Side-chain replacements in a minibinder against a bacterial nucleotidyl transferase domain protein

The target was a bacterial protein containing a polymerase nucleotidyl transferase domain, with this sequence: MAQIDPSVIKKASTALRVVSRLASVDGAYLFGSQVEGMSDPWSDIDLAVFVEDFEKWNLRDWVRASVEVQKEAGDDVEVHFFPATALRERDPAGFAAWILTHGVDMRVVANCALSS

The starting design was a helical minibinder of 67 residues: SKSFIERLIKRLIRAIKSNPRFFEMFKRYLKDHGYDIDIDDDDDDNSIEIIKEIIEQLKKLLEEIAD

Structure prediction before any mutation:
């Protein structure tokens, strides 16, 4: 693996699977300390998930998805949600564009289908 | 558990600060629940009181959703 702990990939894959049960996911990227090689065993896992129709979500949708991820993948996984349009439309000032440039595509490091 | 809920609240606050979509979502939620908060300016005094209210409403919402 590209210097990413296999246990991190397993937890991120679990989180992605959880979100995929609740929504249509078009992309997922690892970023933060786990990608930069500055992690320790207690570092959070940062996963960006690009969701179709995210603009239709309300606060309850977000809270439910976050609760389910923490329950199944663990307290150390933080999922950051973005609209799927951010994969196709580049906003150079946006955090999503930074993640797409510097993050690691889950398809590259994990053999998981983004569709369920 | 308290640790589980506290981590979720921390993450939600971070998301609100870093994502305009979540910020608008949360403003709408507060308005729907009777909190007419004008957050157009980042006034430090108003920001602190707004954050405290956000935390209380999030605790209530999490209690409703968490089994």
């Amino acid at each position: 693996m590209a210097q990413i702990d296999p246990s991190v990939i397993k937890k991120a894959s679990t989180a992605l699977r959880v979100v995929s049960r609740l929504a249509s996911v078009d992309g997922a990227y690892l970023f933060g300390s786990q990608v930069e090689g500055m992690s320790d065993p207690w570092s959070d896992i940062d996963l960006a998930v690009f969701v179709e129709d995210f603009e239709k979500w309300n606060l309850r949708d977000w809270v439910r998805a976050s609760v389910e991820v923490q329950k199944e993948a663990g307290d150390d996984v933080e999922v950051h949600f973005f609209p799927a349009t951010a994969l196709r439309e580049r906003d150079p000032a946006g955090f999503a564009a930074w993640i797409l440039t510097h993050g690691v595509d889950m398809r590259v490091v994990a053999n998981c289908a983004l569709s369920s | 558990s308290k640790s589980f809920i506290e981590r979720l609240i921390k993450r939600l606050i971070r998301a609100i600060k870093s994502n305009p979509r979540f910020f608008e979502m949360f403003k709408r939620y507060l308005k729907d629940h009777g909190y007419d908060i004008d957050i157009d300016d980042d006034d430090d005094d108003n920001s602190i009181e707004i954050i405290k209210e956000i935390i209380e409403q999030l605790k209530k919402l999490l209690e409703e959703i968490a089994d």

All structures and binding outcomes here came from computational prediction, not measurement.

The site centred on a target helix with exposed nonpolar residues (Leu59, Trp62, Val63 and Val67), with Phe54 nearby and an acidic edge formed by Asp44, Asp75 and Glu78. The binder's first helix set Leu8 and Leu12 against the target helix and pointed Arg7, Arg11 and Arg14 at the acids. Its second helix covered target Phe54 and Leu59, and its third lay along Arg60 and Val63. Each design was built on the best one so far, called the parent sequence.

The binder with Ala15 to Tyr was predicted to underperform the parent sequence. Ala15, in the first helix, had no consistent target contact, and the tyrosine version could not be placed reliably on the target. The ring may have been too bulky, but there were no dependable contacts to show it.

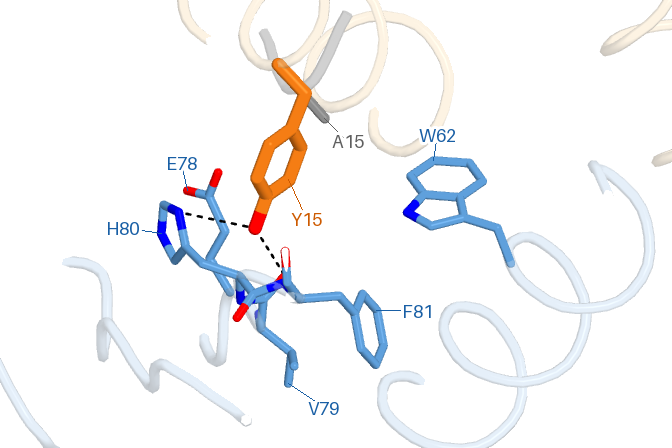
Binder Ala15 to Tyr, with the old side chain gray, the new one orange, and target residues including Trp62, Glu78 and His80 blue. Throughout, dashed lines are the polar contacts of just the one model drawn; the description keeps to bonds found in a majority of the models.

With Phe4 to Trp, Glu6 to Ser and Arg21 to Met engineered into the binder, the target was expected to find it a tighter partner. In the second helix, Arg21 had made no lasting contact, whereas Met21 rested on target Phe54 and Pro83, a natural setting for a nonpolar chain. Trp4 kept a backbone hydrogen bond to target Gln70 but traded packing against Val67, Gln70 and Lys71 for Asp75. Position 6 stayed off the interface, while binder Ala15 and Ile16 both gained contact with target Trp62. No single replacement could be credited, and all three entered the parent sequence.

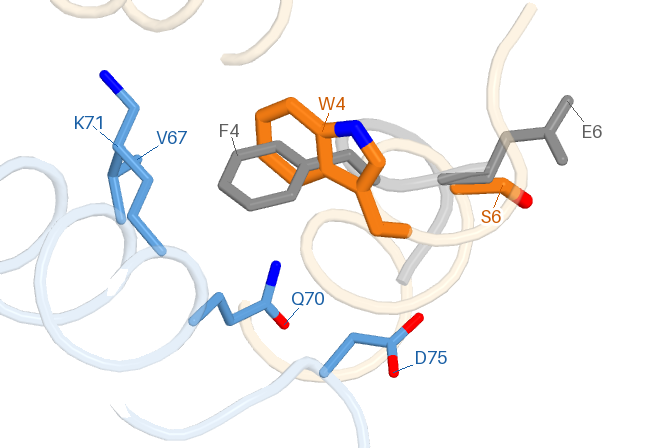
Binder Phe4 to Trp and Glu6 to Ser, with target Val67, Gln70, Lys71 and Asp75.

The computed outcome for Phe26 to Met, compared with the parent sequence, was a large gain. Phe26, in the second helix, had leaned on target Leu59, and methionine reached both Leu59 and Asn58. The first helix adjusted too: Leu12 picked up target Leu59, and Leu8 exchanged Val67 and Gln70 for Trp62. A flexible chain in place of a rigid ring may have let the helices settle more comfortably. Met26 was carried forward.

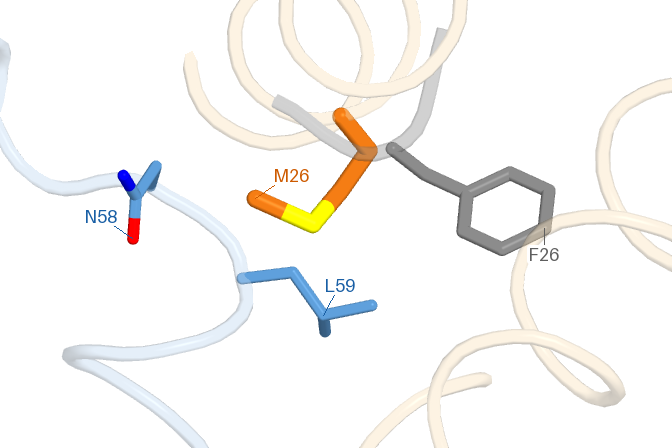
Binder Phe26 to Met, with target Asn58 and Leu59.

Changing Met25 to Phe strongly destabilized the modelled complex. Met25, also in the second helix, had lain across target Phe54, Glu55 and Trp57, but phenylalanine only grazed Phe54. Its neighbours suffered as well, with Met21 losing target Phe54 and Met26 losing Asn58. This stretch of the target apparently suited a chain that could bend to follow it, and Met25 stayed.

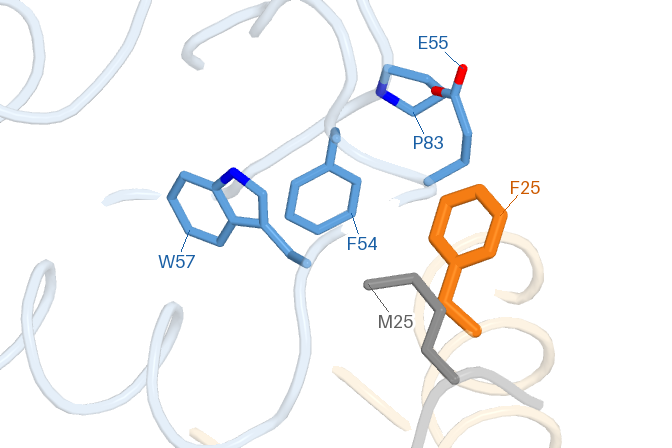
Binder Met25 to Phe, with target Phe54, Glu55, Trp57 and Pro83.

The binder with Leu61 to Gln fell short of the parent sequence in predicted binding. From the third helix, Leu61 had covered target Leu59, Arg60 and Val63, while glutamine merely brushed Leu59. A polar amide was probably a poor match for that largely nonpolar surface. A hydrogen bond from binder Asn19 to the backbone of target Phe81 appeared, but the design was dropped.

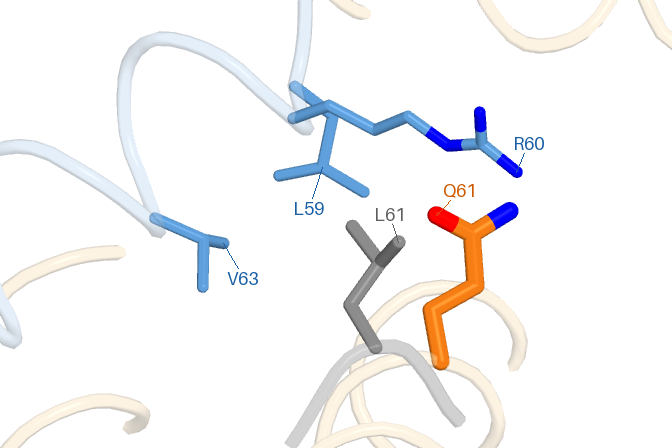
Binder Leu61 to Gln, with target Leu59, Arg60 and Val63.

Putting Leu62 to Ile into the binder made it a tighter predicted partner. Both side chains, in the third helix, only skimmed target Val63 and Val67, so the local contacts did not explain the gain. The effect may have been indirect: binder Leu8 moved from target Trp62 back to Val67 and Gln70, and Ala15 came against Trp62, although Leu12 lost Leu59. This design became the parent sequence.

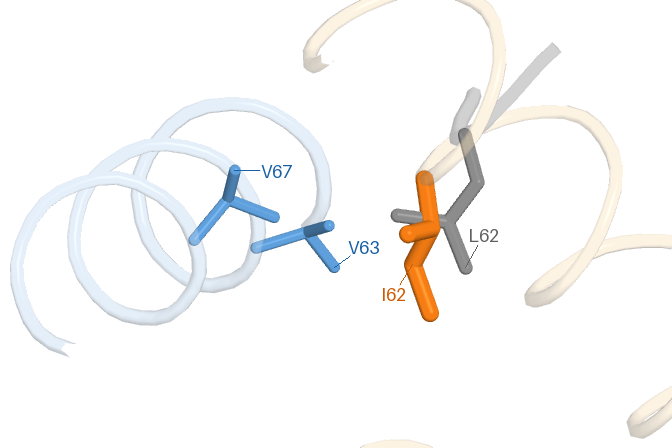
Binder Leu62 to Ile, with target Val63 and Val67.

For Ser3 to Arg, Trp4 to Phe and Arg28 to Lys together, the predicted result against the parent sequence was a wash. Trp4 had been in only light contact, and Phe4 recovered its packing on target Val67, Gln70 and Lys71 and its backbone hydrogen bond to Gln70. Arg3 just reached target Asp75, and position 28 remained out of contact. Extra contacts at the start of the first helix brought no evident net benefit, and none of the three was kept.

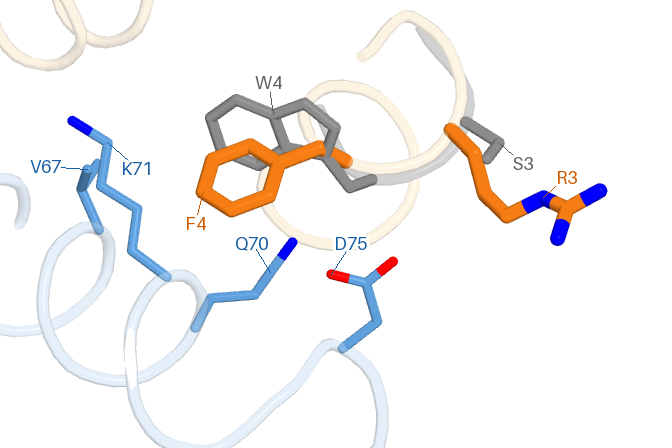
Binder Trp4 to Phe and Ser3 to Arg, with target Val67, Gln70, Lys71 and Asp75.

Arg7 to Lys left the computed stability of the complex about unchanged. Arginine had formed a salt bridge with target Asp75 and a hydrogen bond to its backbone. Lysine kept that hydrogen bond, lay against Asp75 and paired its charge with Asp44 instead. Either positive side chain seemed to serve the acidic edge, and the parent sequence retained Arg7.

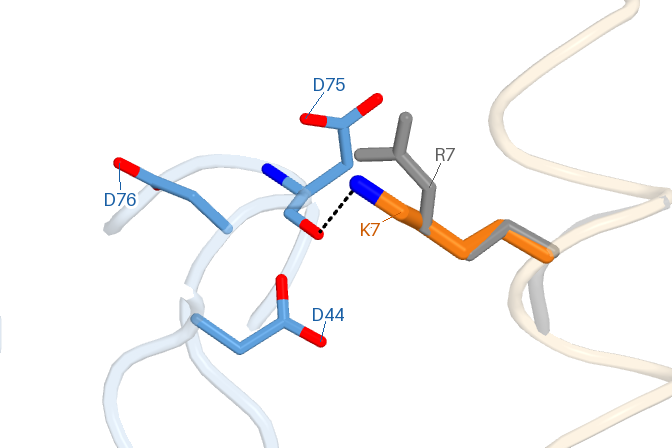
Binder Arg7 to Lys, with target Asp44, Asp75 and Asp76.

The binder with Ala15 to Gln was expected to bind less well than the parent sequence. Both residues sat against target Trp62, so the contacts gave no clear cause. Taken with the earlier tyrosine, the result suggested a preference for a small side chain here, and alanine stayed.

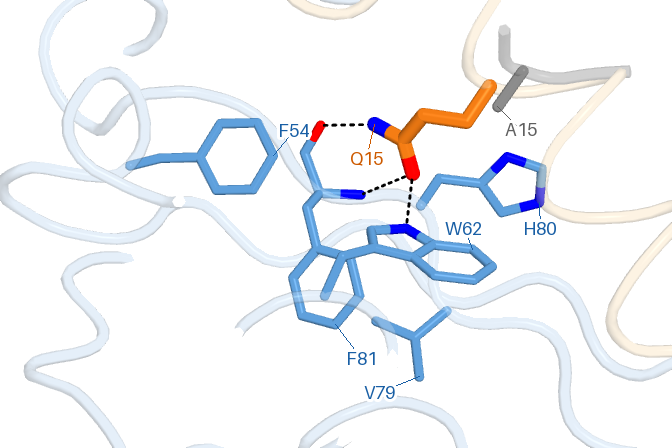
Binder Ala15 to Gln, with target Phe54, Trp62, Val79, His80 and Phe81.

With Ile65 to Phe built in, the target was predicted to find the binder much the same partner. Ile65, near the end of the third helix, had covered target Val63, Arg64 and Val67. Phenylalanine held these and added Arg60, while binder Arg11 lost its hydrogen bond to target Gln70. The position appeared to have room for a ring without rewarding it, and Ile65 was retained.

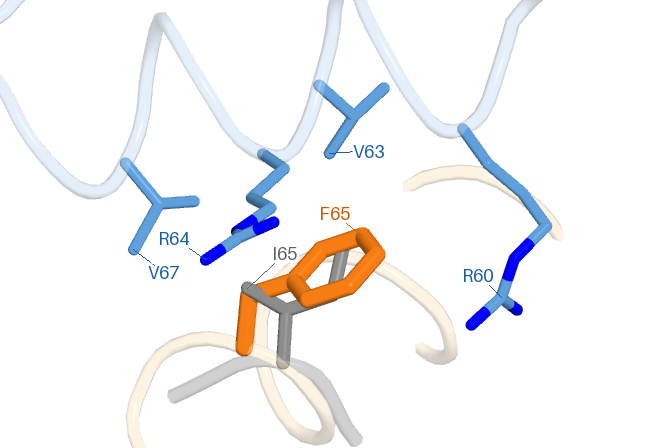
Binder Ile65 to Phe, with target Arg60, Val63, Arg64 and Val67.

The modelled outcome for Ile16 to Ala, Met21 to Ile and Ala66 to Lys, relative to the parent sequence, was a heavy loss. Shortening residue 16 removed its contact with target Trp62, and Ala15 lost that ring too. Ile21 still met target Phe54 and Pro83 and added Glu55, while Lys66 gave up alanine's faint contact with Val67 and Lys71. Poorer packing around Trp62 was a plausible cause, but the replacements were not tested separately, and all were discarded.

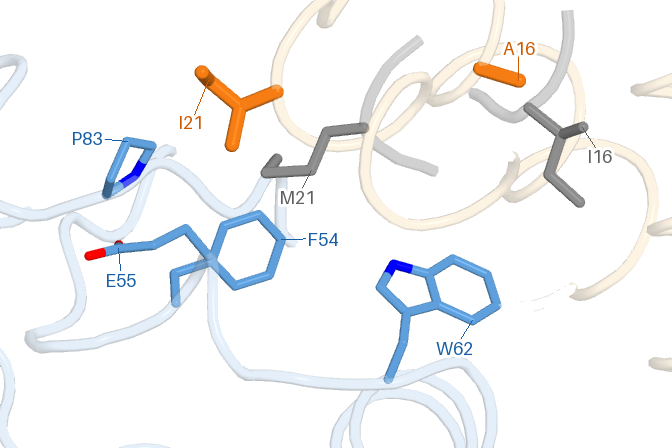
Binder Met21 to Ile and Ile16 to Ala, with target Phe54, Glu55, Trp62 and Pro83.

Leu61 to Ser was predicted to destabilize the complex severely. Serine held none of leucine's contacts with target Leu59, Arg60 and Val63, and across the interface binder Ala15 came off target Trp62. Both polar replacements at position 61 had thus fared poorly, which pointed to a need for nonpolar bulk. Leucine stayed.

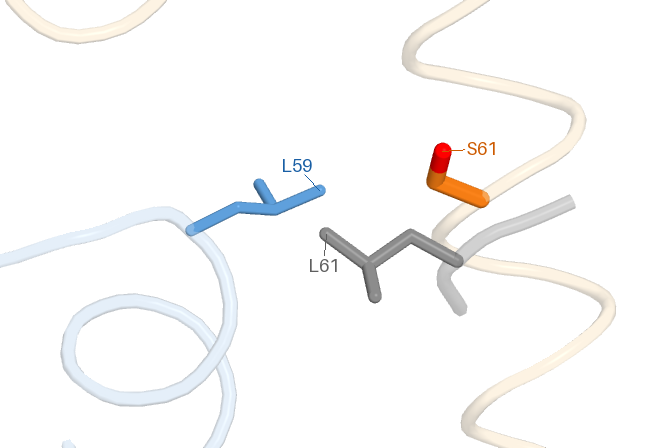
Binder Leu61 to Ser near target Leu59, with the old binder laid onto the new pose.

The binder with Tyr29 to Lys underperformed the parent sequence in the prediction and was set aside. This second-helix position touched target Leu59 before and after, so no lost contact accounted for the drop. A broad ring may simply have shielded the leucine better than a thin, charged chain did.

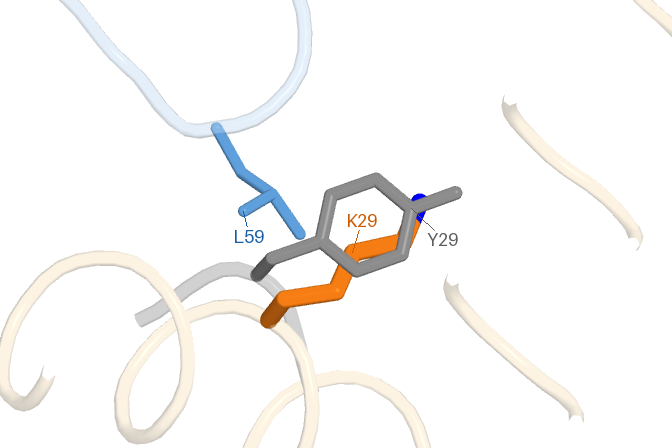
Binder Tyr29 to Lys, with target Leu59.

Engineering Leu8 to Trp into the binder gave the target a looser partner, as computed. Tryptophan kept leucine's contacts with target Ser66, Val67 and Gln70 and added Trp62 and Val63, while binder Ser18 and Asn19 found new contacts too. However, Ala15 and Ile16 both left target Trp62, and Arg11 lost its hydrogen bond to Gln70. The large indole probably gained its surface by displacing more useful interactions, and Leu8 was kept.

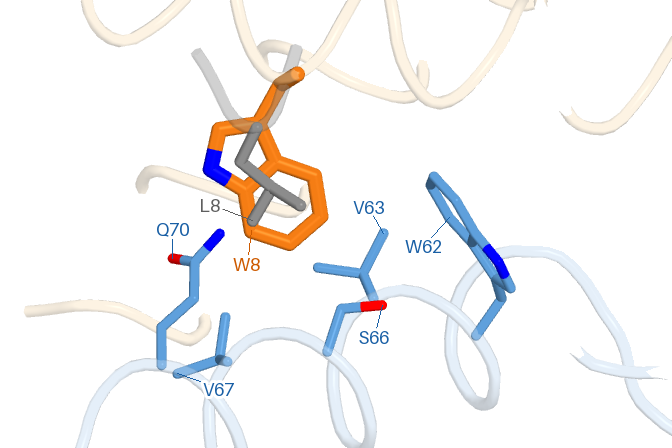
Binder Leu8 to Trp, with target Trp62, Val63, Ser66, Val67 and Gln70.

Against the parent sequence, Met25 to Phe, Tyr29 to Trp and Leu58 to Met amounted to a large predicted loss. Met25 had spanned target Phe54, Trp57, Asn58, Leu59 and Trp62, whereas Phe25 met only Phe54 and Glu55. Trp29 kept target Leu59 and added Asn58, and binder residue 58 shifted from Leu59 to Val63. In the first helix, Arg11 lost its salt bridge to target Glu78, and Ala15 and Ile16 lost Trp62. Phe25 was the likeliest culprit, having done badly alone, though the others may have contributed. None was carried forward.

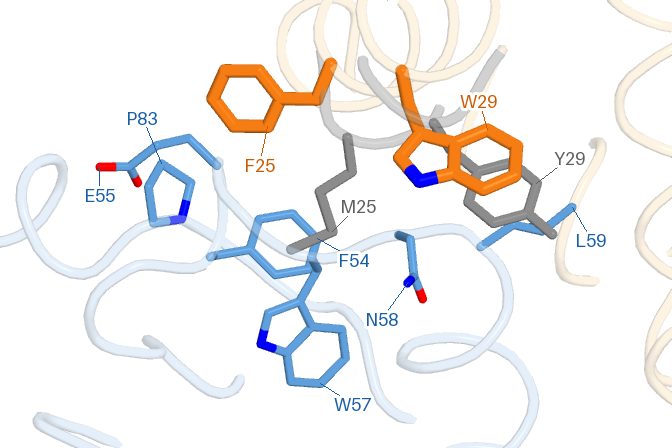
Binder Met25 to Phe and Tyr29 to Trp near target Phe54, Trp57, Asn58 and Leu59, with the old binder laid onto the new pose.

Combining Leu8 to Ile, Ala15 to Tyr and Ala66 to Glu greatly destabilized the modelled complex. Locally, little looked amiss: Ile8 kept leucine's partners, Tyr15 stayed on target Trp62 and hydrogen bonded to Glu78 and His80, and Glu66 formed a salt bridge with target Lys71. Yet each binder helix lost something, with Arg11 parting from target Gln70, Met25 from Trp57 and Ile65 from Val67. Making room for tyrosine may have shifted the binder, in line with the other results at position 15, but its share could not be separated. The design was not kept.

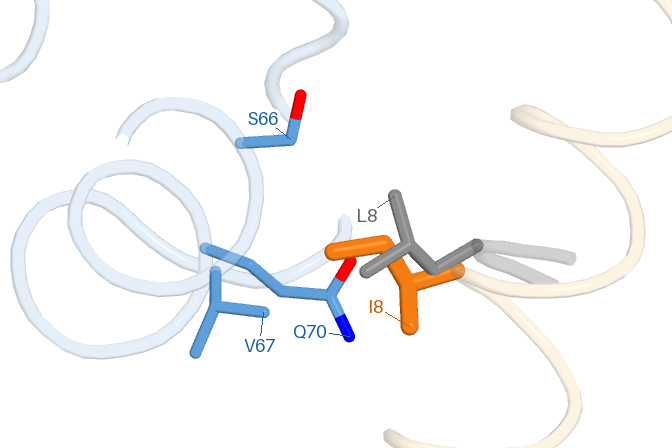
Binder Leu8 to Ile, with target Ser66, Val67 and Gln70.

The best design overall carried Phe4 to Trp, Glu6 to Ser, Arg21 to Met, Phe26 to Met and Leu62 to Ile. It had a confidently modelled interface and was predicted to bind far better than the start. Its sequence was: SKSWISRLIKRLIRAIKSNPMFFEMMKRYLKDHGYDIDIDDDDDDNSIEIIKEIIEQLKKLIEEIAD

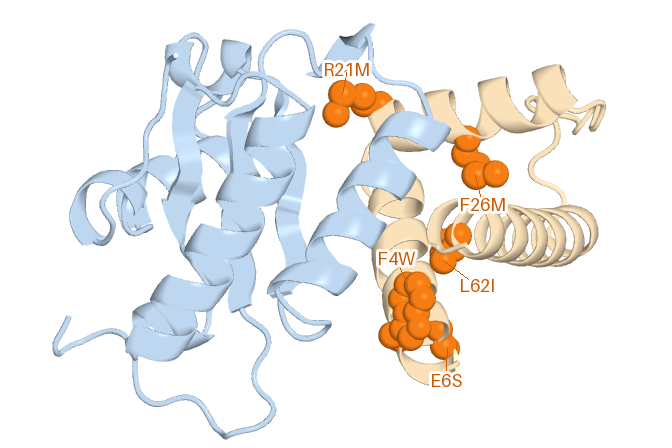
The whole final complex, with the target pale blue, the binder pale orange, and side chains that differ from the start as orange spheres.

The predictions favored a closely fitted nonpolar face with positive charge along one edge. Binder Arg7, Arg11 and Arg14 met target Asp44, Asp75 and Glu78, and lysine served equally at 7. Binder Leu12, Ala15, Ile16 and Phe22 gathered around target Trp62, with a small residue preferred at 15 and leucine preferred to tryptophan at nearby position 8. Binder Met21, Met25, Met26 and Tyr29 covered the region of target Phe54 and Leu59, where flexible methionine did far better than phenylalanine at 25 and 26. In the third helix, the predictions favored leucine at 61 and isoleucine at 62, and accepted isoleucine or phenylalanine at 65. They argued against polar residues at 61, lysine at 29, and bulky replacements that added contacts of their own while loosening the packing around target Trp62.